# A nanobody against a response regulator receiver protein

The target is a response regulator receiver protein from Frankiaceae, and the sequence shown may be one domain of it: MRAIGTRPYIPGRALIVDDNDMIRTLVSRLLSHDGHEVDAAASVEDALALPVADYHALIIDVRLGAERGTDLIERLRSQDPSMPARCLLLTGGIDDDLPPDVAVLYKPFTADDLSAAVRALGDVQPSGASPR

The starting binder is a nanobody, numbered here sequentially along the chain rather than by an antibody scheme: QVQLQESGGGLVQAGGSLRLSCAGSGRISDADYLAWFRQAPGKEREFVSSIEWSSDFPVYRDSVKGRFTIARDNAANAVYLQMNSLKPEDTAVYYCAALDLSNDYNYWGQGTQVTVSS

Predicted starting complex, target first:
Amino acid sequence: MRAIGTRPYIPGRALIVDDNDMIRTLVSRLLSHDGHEVDAAASVEDALALPVADYHALIIDVRLGAERGTDLIERLRSQDPSMPARCLLLTGGIDDDLPPDVAVLYKPFTADDLSAAVRALGDVQPSGASPR
Amino acid sequence: QVQLQESGGGLVQAGGSLRLSCAGSGRISDADYLAWFRQAPGKEREFVSSIEWSSDFPVYRDSVKGRFTIARDNAANAVYLQMNSLKPEDTAVYYCAALDLSNDYNYWGQGTQVTVSS
Repeated sequence: MRAIGTRPYIPGRALIVDDNDMIRTLVSRLLSHDGHEVDAAASVEDALALPVADYHALIIDVRLGAERGTDLIERLRSQDPSMPARCLLLTGGIDDDLPPDVAVLYKPFTADDLSAAVRALGDVQPSGASPR
Repeated sequence: QVQLQESGGGLVQAGGSLRLSCAGSGRISDADYLAWFRQAPGKEREFVSSIEWSSDFPVYRDSVKGRFTIARDNAANAVYLQMNSLKPEDTAVYYCAALDLSNDYNYWGQGTQVTVSS
């Protein structure tokens, strides 16, 4: 069902993937503060068990214990080439070989940085009007 | 290595106030975020508040927003949680936590008991 006019409907569902309980909780609270409905996963396997196509934004830490967040992104890409555009990688700035088609947020980040990075994922809308 | 030390817990009547402190024995300023969590008996540990060290941006659990205030003091190398209008459901062990995002470290304090009597 389409919304009337050009007004975008943003569902606000986000997924945070991080093996660190505190980072996962912190990011969840920051995103919830912005009005998102947030789910969380501690591993690549746990993330892939969720309905990943339903999330507007997937916030993925590059370091997931023995795995890398880039592994998750490549699994998502192999199943749906449009998924990387909804992903945001969290990196400490020393991680090499990040996919160039995936948005990156460098640690440390502020709440405003996170909010802006997530909004940029959803800003593929056709409207070009800048807010005043 | 950061060692966190909470203080300021205690027994208080409903409607009262307490101020919790969390001081680091090391480089607490190396942490990117400081947070308070709490755990009541038989319940899961839950987020209460966080503050970003660099910007002072605070986030609160909904049930404490407007009653609790998190603040930092760089000179004291400390973070505080001012808890006003306390309710019996605020009774819990309160834990300070520090997150060093760049090094993927998080540290927990030992906890301080807050008990709110009716």

Nothing here was measured in a laboratory: the structures and the changes in binding alike are computational predictions.

1. The first variant is Y33K, in CDR1. The modelled interaction gets much weaker, and the starting design remains the parent. In the parent, the binder's Tyr33 lies against the target's Leu26 and Leu30, and its side chain hydrogen-bonds to the backbone of the target's Phe109. The variant yields no reliable pose, so its new contacts are unknown. A likely reason is that Lys swaps an aromatic ring for a flexible charged chain beside two greasy leucines.

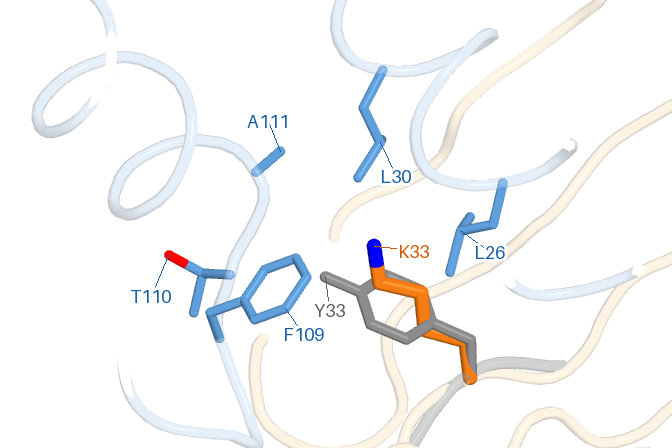
Y33K laid onto the parent's pose, with the old side chain in gray, the new one in orange and target residues, including Leu26, Leu30 and Phe109, in blue. Only one of the repeated predictions is pictured each time, with dashes for its possible hydrogen bonds; the text counts only contacts that most of the models share.

2. Next comes S102L, in CDR3. The modelled interaction gets stronger, so Leu102 is carried forward into a new parent. Ser102 only grazes the target's Lys107 and Pro108. Leu102 settles against the target's Gly92 and Lys107 instead. Leu offers more nonpolar surface than Ser, which probably lets this position take a real part in the interface.

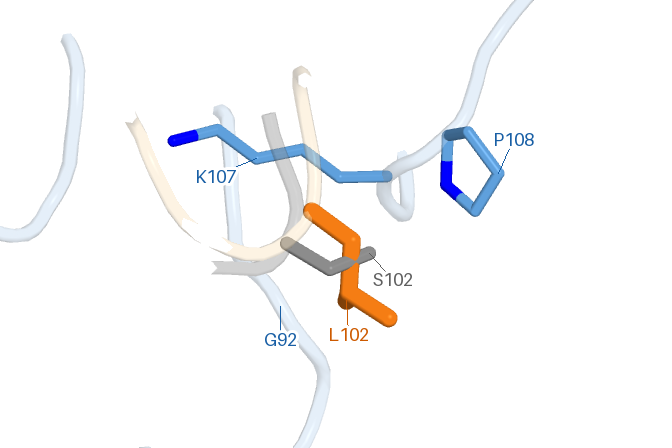
S102L beside the target's Gly92, Lys107 and Pro108.

3. This variant combines Y33F + F57Y + L99I + D104R, touching all three CDRs. The modelled interaction becomes much weaker, and the parent stays. In the parent, Tyr33 contacts the target's Leu26 and hydrogen-bonds to the backbone of Phe109 and Ala111; Phe57 covers His33 and Ala111; Leu99 meets Met22, Ile23 and Leu26; and Asp104 sits near the acidic Asp18, Asp19 and Asp61 while its backbone bonds to Asn20. The prediction gives no trustworthy placement for the replacements. Phe33 keeps the ring but lacks the hydroxyl needed for Tyr33's hydrogen bonds, which may contribute, though the four edits cannot be separated.

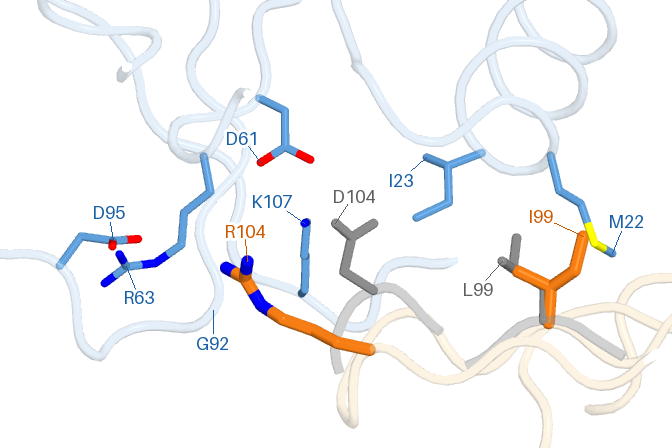
D104R and L99I laid onto the parent's pose, near target residues including Met22, Ile23, Asp61 and Lys107.

4. Four CDR3 edits arrive together: A97W + A98F + L101W + N106F. The modelled interaction gets much weaker, and none is kept. Trp97 reaches the target's Ile23 as well as Met22, and Trp101 adds Lys107 to the parent's contacts with Ile23, Pro108 and Phe109. Phe98 finds no lasting partner. Phe106 rests on Asn20 but gives up Asn106's hydrogen bond to it and its contact with Met22. Elsewhere, Leu99 loses Met22 and Leu102 loses Gly92 and Lys107. So much added bulk may push neighboring side chains out of place; which edit matters most is unresolved.

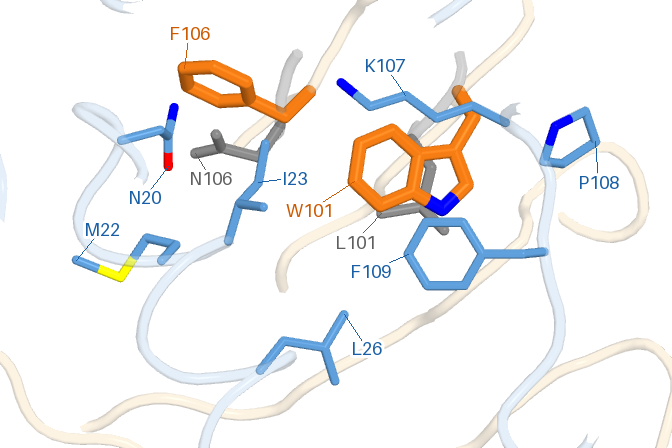
L101W and N106F near target residues including Asn20, Met22, Ile23, Lys107 and Phe109.

5. L101M is tried alone in CDR3. The modelled interaction is essentially unchanged, and the parent keeps Leu101. Leu101 touches the target's Ile23, Pro108 and Phe109; Met101 holds the last two but lets go of Ile23. Around it, Leu102 loses Lys107 while the framework residue Trp108 gains Met22. Leu and Met are both nonpolar and similar in size, which fits the small effect.

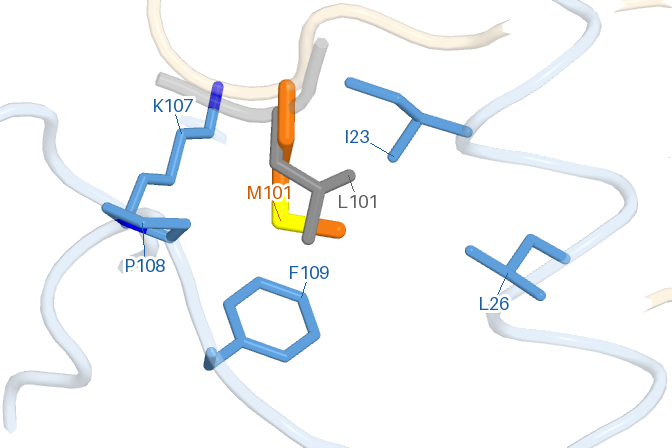
L101M beside target residues including Ile23, Lys107, Pro108 and Phe109.

6. The next edit is Y105R, again in CDR3. The modelled interaction gets stronger, and Arg105 joins Leu102 in the new parent. Neither Tyr105 nor Arg105 makes a steady contact with the target, so the direct contacts do not explain the gain. Nearby changes are mixed: Trp108 gains the target's Met22, but Leu102 loses Lys107, Tyr60 loses a backbone hydrogen bond to Arg29, and the binder's Arg61 comes close to that same positive Arg29. One possibility is longer-range attraction between Arg105 and the acidic residues around the target's Asn20.

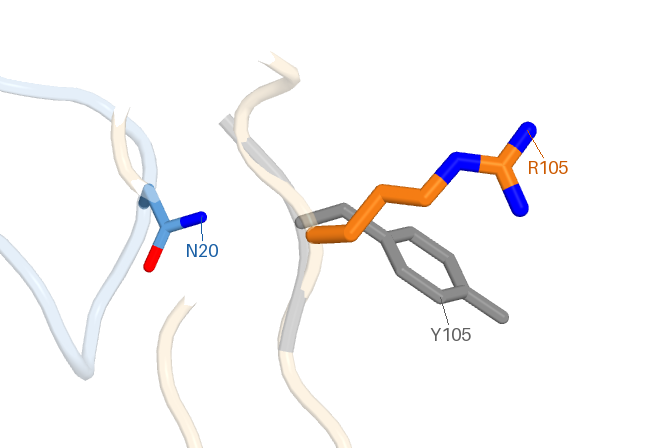
Y105R near the target's Asn20.

7. Now E52D + F57H in CDR2 are paired with L101W + N106Q in CDR3. The modelled interaction gets much weaker, and the parent is unchanged. Before the edits, Glu52 contacts the target's Thr110 and hydrogen-bonds to the backbone of Ala111, Phe57 covers His33 and Ala111, Leu101 meets Ile23, Pro108 and Phe109, and Asn106 hydrogen-bonds to Asn20 and Asp21 while touching Met22. No dependable pose emerges afterward. Gln106 keeps the amide of Asn but is longer, so it may not fit the same space; the other three edits could be equally responsible.

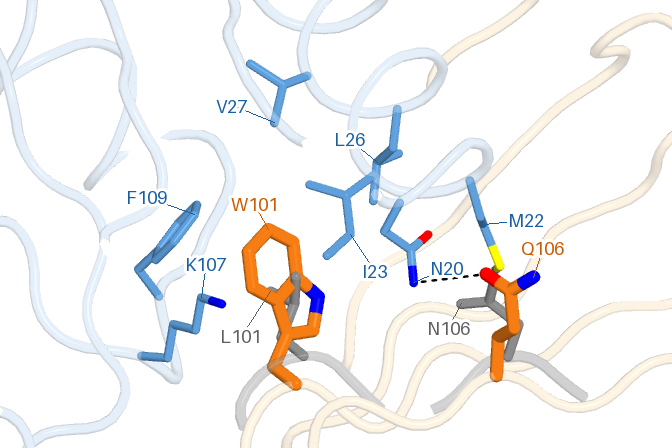
L101W and N106Q near target residues including Asn20, Met22, Ile23, Lys107 and Phe109.

8. S54G in CDR2 is joined by L101F + L102I + N106R in CDR3. The modelled interaction gets much weaker, and all four edits are dropped. Ser54 has only a slight touch on the target's Thr110, so it has little to lose. The other parent residues do more: Leu101 sits on Ile23, Pro108 and Phe109, Leu102 on Gly92, and Asn106 bonds to Asn20 and Asp21 beside Met22. The variant's own contacts cannot be read with confidence. Replacing compact Asn106 with long, charged Arg is a plausible source of trouble, but not an isolated one.

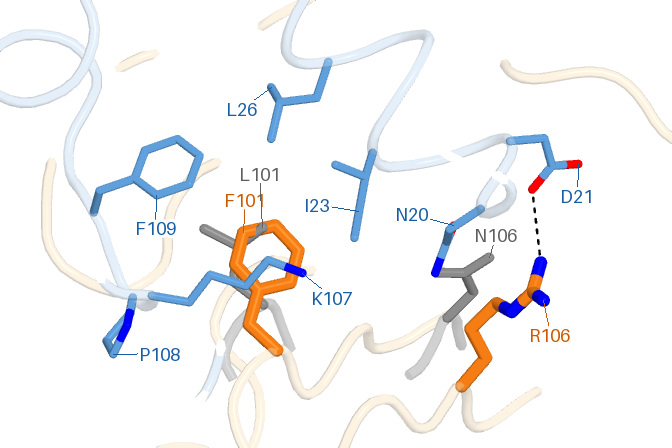
L101F and N106R near target residues including Asn20, Asp21, Ile23, Pro108 and Phe109.

9. D104S is a single CDR3 edit. There is no real change in the modelled interaction, and the parent retains Asp104. That Asp forms a salt bridge with the target's Lys107 but also lies close to the target's Asp61, a like charge. Ser104 hydrogen-bonds to Lys107, and its backbone bonds to Asn20; Leu102 also regains Lys107. Removing the negative charge gives up an attraction and a repulsion together, which may be why the result is so even.

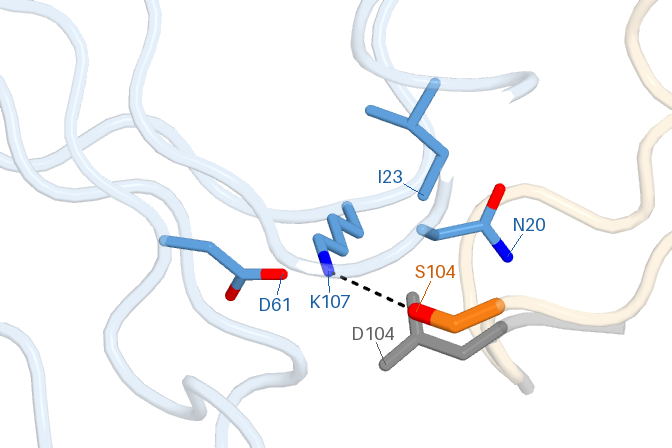
D104S among the target's Asn20, Ile23, Asp61 and Lys107.

10. CDR3 is changed at four places with A98F + L99V + L101Y + N106F. The modelled interaction gets much weaker, and the parent stands. Ala98 merely brushes the target's Met22, whereas Leu99 covers Met22 and Ile23, Leu101 meets Ile23, Pro108 and Phe109, and Asn106 bonds to Asn20 and Asp21. With the edits, no pose is reliable enough to describe. Val99 is smaller than Leu and may cover less of the nonpolar patch, but the edits were not separated.

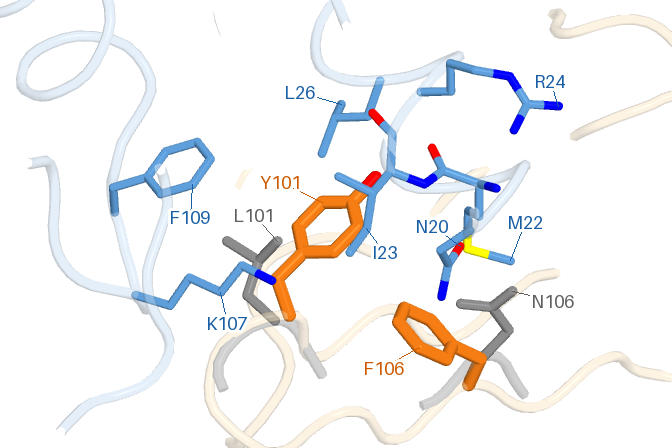
L101Y and N106F laid onto the parent's pose, near target residues including Asn20, Met22, Ile23, Lys107 and Phe109.

11. Y33A returns to CDR1 alone. The modelled interaction gets much weaker, and Tyr33 stays. This time the pose can be read: Ala33 only grazes the target's Leu26, and the hydrogen bonds to the backbone of Phe109 and Ala111 are gone. Phe57 also loses Ala111, Leu101 loses Pro108, and Asp104 moves near the like-charged Asp18 and Asp19, although Phe47 gains Leu26. Ala has neither the ring nor the hydroxyl of Tyr, which plausibly accounts for much of the loss.

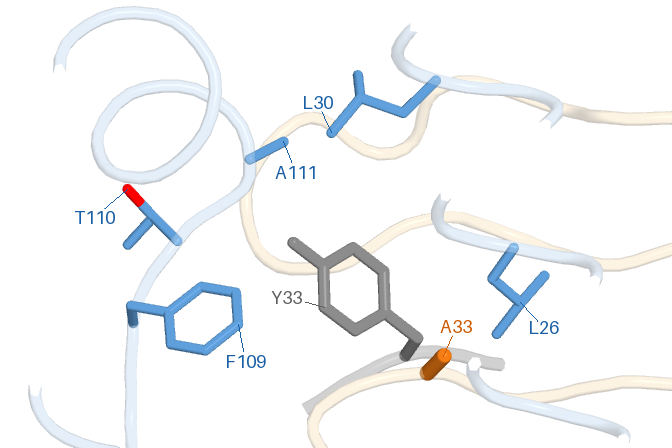
Y33A near target residues including Leu26, Leu30, Phe109 and Ala111.

12. Y33R + F57Y + L102R + D104S spans all three CDRs. The modelled interaction gets much weaker, and nothing is carried forward. The parent's Tyr33 touches the target's Leu26 and bonds to the backbone of Phe109 and Ala111, Phe57 covers His33 and Ala111, Leu102 rests on Gly92, and Asp104 pairs with Lys107 near Asp61. The new arrangement is too uncertain to read. D104S alone is nearly neutral, so the trouble more likely involves the other edits; Arg33, for one, puts a charge where the target offers Leu26.

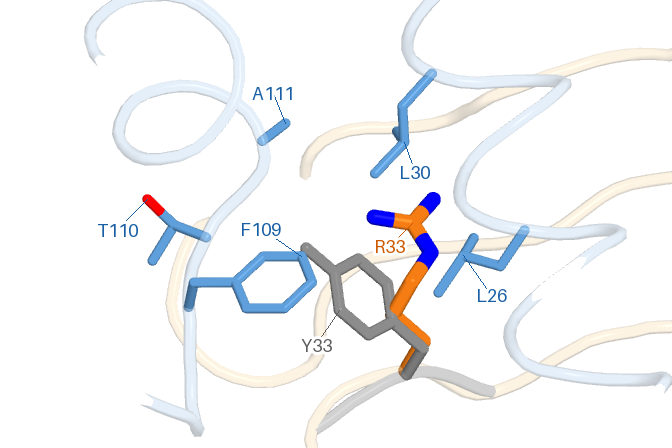
Y33R laid onto the parent's pose, near target residues including Leu26, Leu30, Phe109 and Ala111.

13. N106F is now tested by itself in CDR3. The modelled interaction gets much weaker, and Asn106 remains. Asn106 hydrogen-bonds to the target's Asn20 and Asp21 and also touches Met22. No reliable pose shows what Phe106 does. Its side chain has no polar group to replace those hydrogen bonds, the likeliest cause of the loss.

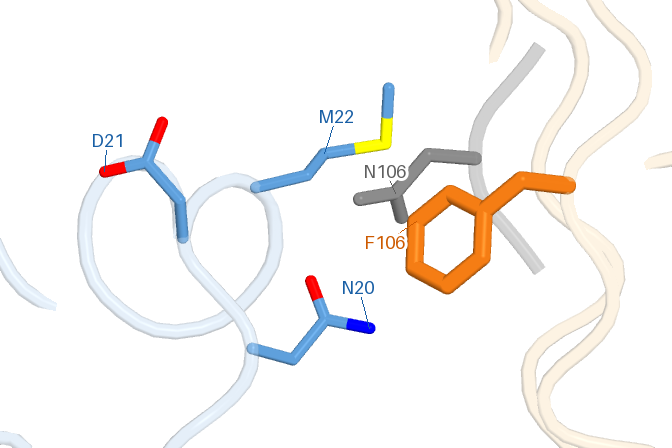
N106F beside the target's Asn20, Asp21 and Met22.

14. This variant joins A31L in CDR1, W53R in CDR2, and L101M + D104S in CDR3. The modelled interaction gets stronger, and all four edits enter the new parent alongside Leu102 and Arg105. Positions 31 and 53 have no steady target contact before or after. Met101 trades the target's Ile23 for Lys107 while keeping Pro108 and Phe109. Ser104 loses the salt bridge to Lys107 and the nearby like charge of Asp61, and its backbone bonds to Asn20. Asp32 gains Pro108. L101M and D104S were each about neutral alone, so the gain may come from A31L, W53R or the combination; the contacts do not settle it.

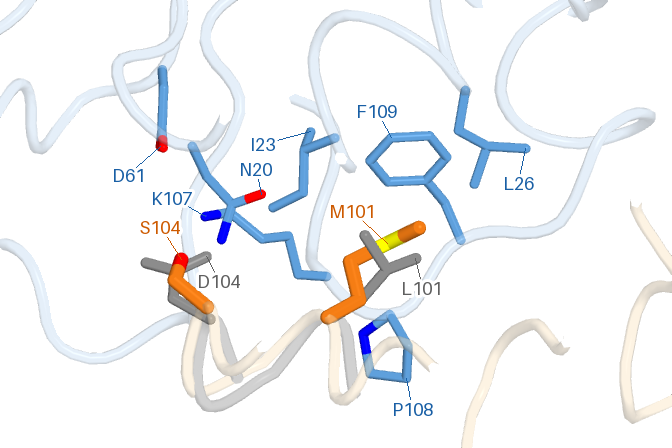
L101M and D104S near target residues including Asn20, Ile23, Asp61, Lys107 and Phe109.

15. D32Y is a single edit in CDR1. The modelled interaction gets weaker, and the parent keeps Asp32. Asp32 lies against the target's Pro108. Tyr32 keeps that contact and extends to Phe109 and Thr110, so the listed contacts would suggest a gain and do not explain the loss.

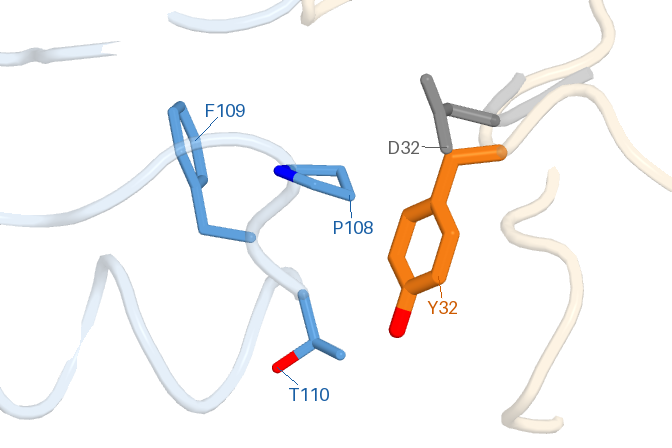
D32Y beside the target's Pro108, Phe109 and Thr110.

16. Y33I in CDR1 is combined with A98I + L99N + R105N in CDR3. The modelled interaction gets much weaker, and the parent is retained. Tyr33 had its contact with the target's Leu26 and its bonds to the backbone of Phe109 and Ala111; Leu99 covered Met22 and Ile23; Ala98 and Arg105 made only passing contact with Met22 and Asn20. The variant has no pose worth interpreting. Asn99 places a polar group against a nonpolar patch, one plausible problem among several.

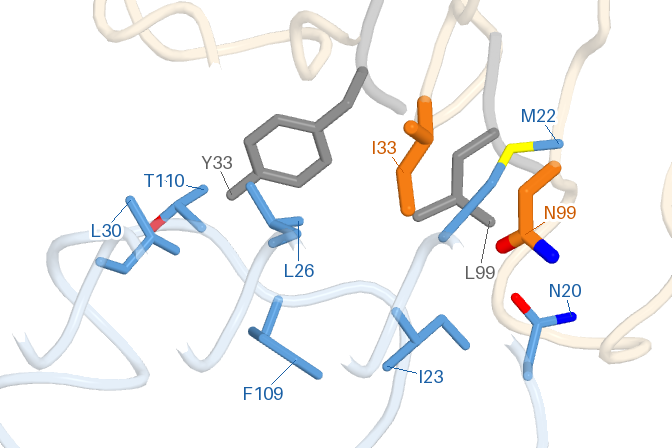
Y33I and L99N near target residues including Asn20, Met22, Ile23, Leu26 and Phe109.

17. M101L + L102R + S104D + R105Y changes a run of CDR3, with positions 101, 104 and 105 returning to their starting residues. The modelled interaction gets weaker, and the parent stays. Leu101 regains the target's Ile23 while holding Lys107, Pro108 and Phe109. Asp104 restores the salt bridge to Lys107, along with the proximity to Asp61, and keeps its backbone bond to Asn20. Tyr105 loses Arg105's slight touch on Asn20. Arg102 only skims Gly92, Lys107 and Pro108, where Leu102 sat firmly on the first two. Like charges on Arg102 and Lys107 may repel, though the edits are not separated.

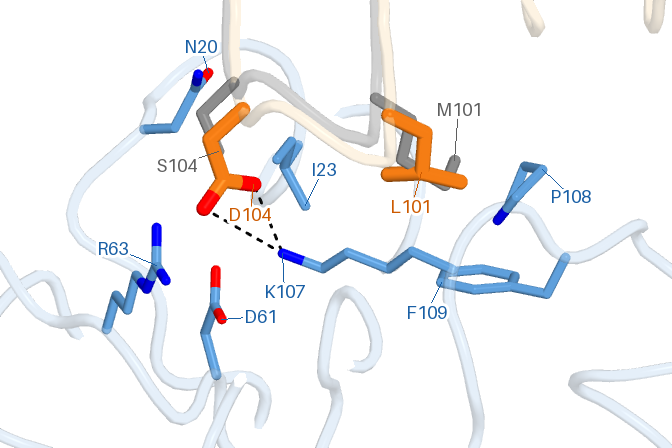
M101L and S104D near target residues including Asn20, Ile23, Asp61, Lys107 and Phe109.

The best design overall is therefore the parent from paragraph 14, carrying A31L + W53R + L101M + S102L + D104S + Y105R. Its modelled interaction is much stronger than that of the starting design: QVQLQESGGGLVQAGGSLRLSCAGSGRISDLDYLAWFRQAPGKEREFVSSIERSSDFPVYRDSVKGRFTIARDNAANAVYLQMNSLKPEDTAVYYCAALDMLNSRNYWGQGTQVTVSS

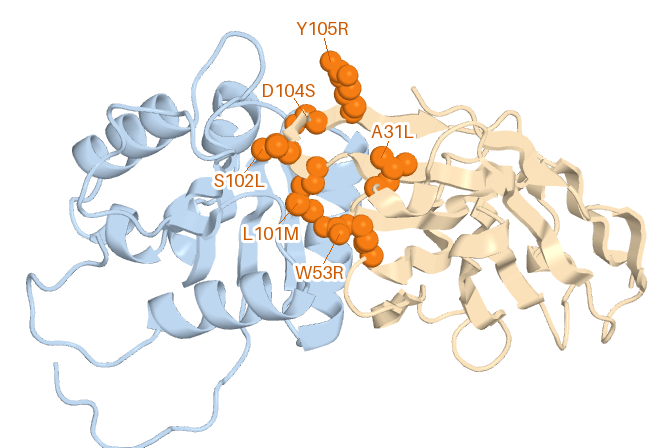
The whole final complex, with the target in pale blue, the binder in pale orange and the side chains that differ from the start as orange spheres.

What this target wants from a binder, as far as the predictions go, is a nonpolar surface with a few well-placed polar groups. Tyr33 is the clearest requirement. Lys and Ala alone are each much weaker, and Phe, Arg and Ile fail in combinations, so the predictions favor keeping both ring and hydroxyl against the target's Leu26 and the backbone of Phe109 and Ala111.

Asn106 is the polar counterpart, facing the target's Asn20 and Asp21. Phe fails there alone; Gln and Arg appear only in failed combinations, so the case against them is less certain.

The target's Met22 and Ile23 suit a nonpolar residue at 99. Leu is the safe choice, although Ile, Val and Asn were never tried alone. Position 101 accepts Leu or Met against Pro108 and Phe109, while Trp, Phe and Tyr occur only in losing combinations. At 102, Leu is favored over Ser; Arg beside the target's Lys107 looks risky but was never isolated.

Position 104 tolerates Asp or Ser. Arg is favored over Tyr at 105, even without a firm contact. Asp32 is preferred to Tyr, for reasons the contacts leave open. Leu31 and Arg53 are worth keeping, but their separate value is unknown. Phe57 covers His33 and Ala111, and its replacements were tested only in company.

The predictions advise against charge or lost aromaticity at 33, lost hydrogen bonding at 106, and several bulky CDR3 swaps at once. Extra contacts alone are a poor guide, as D32Y shows.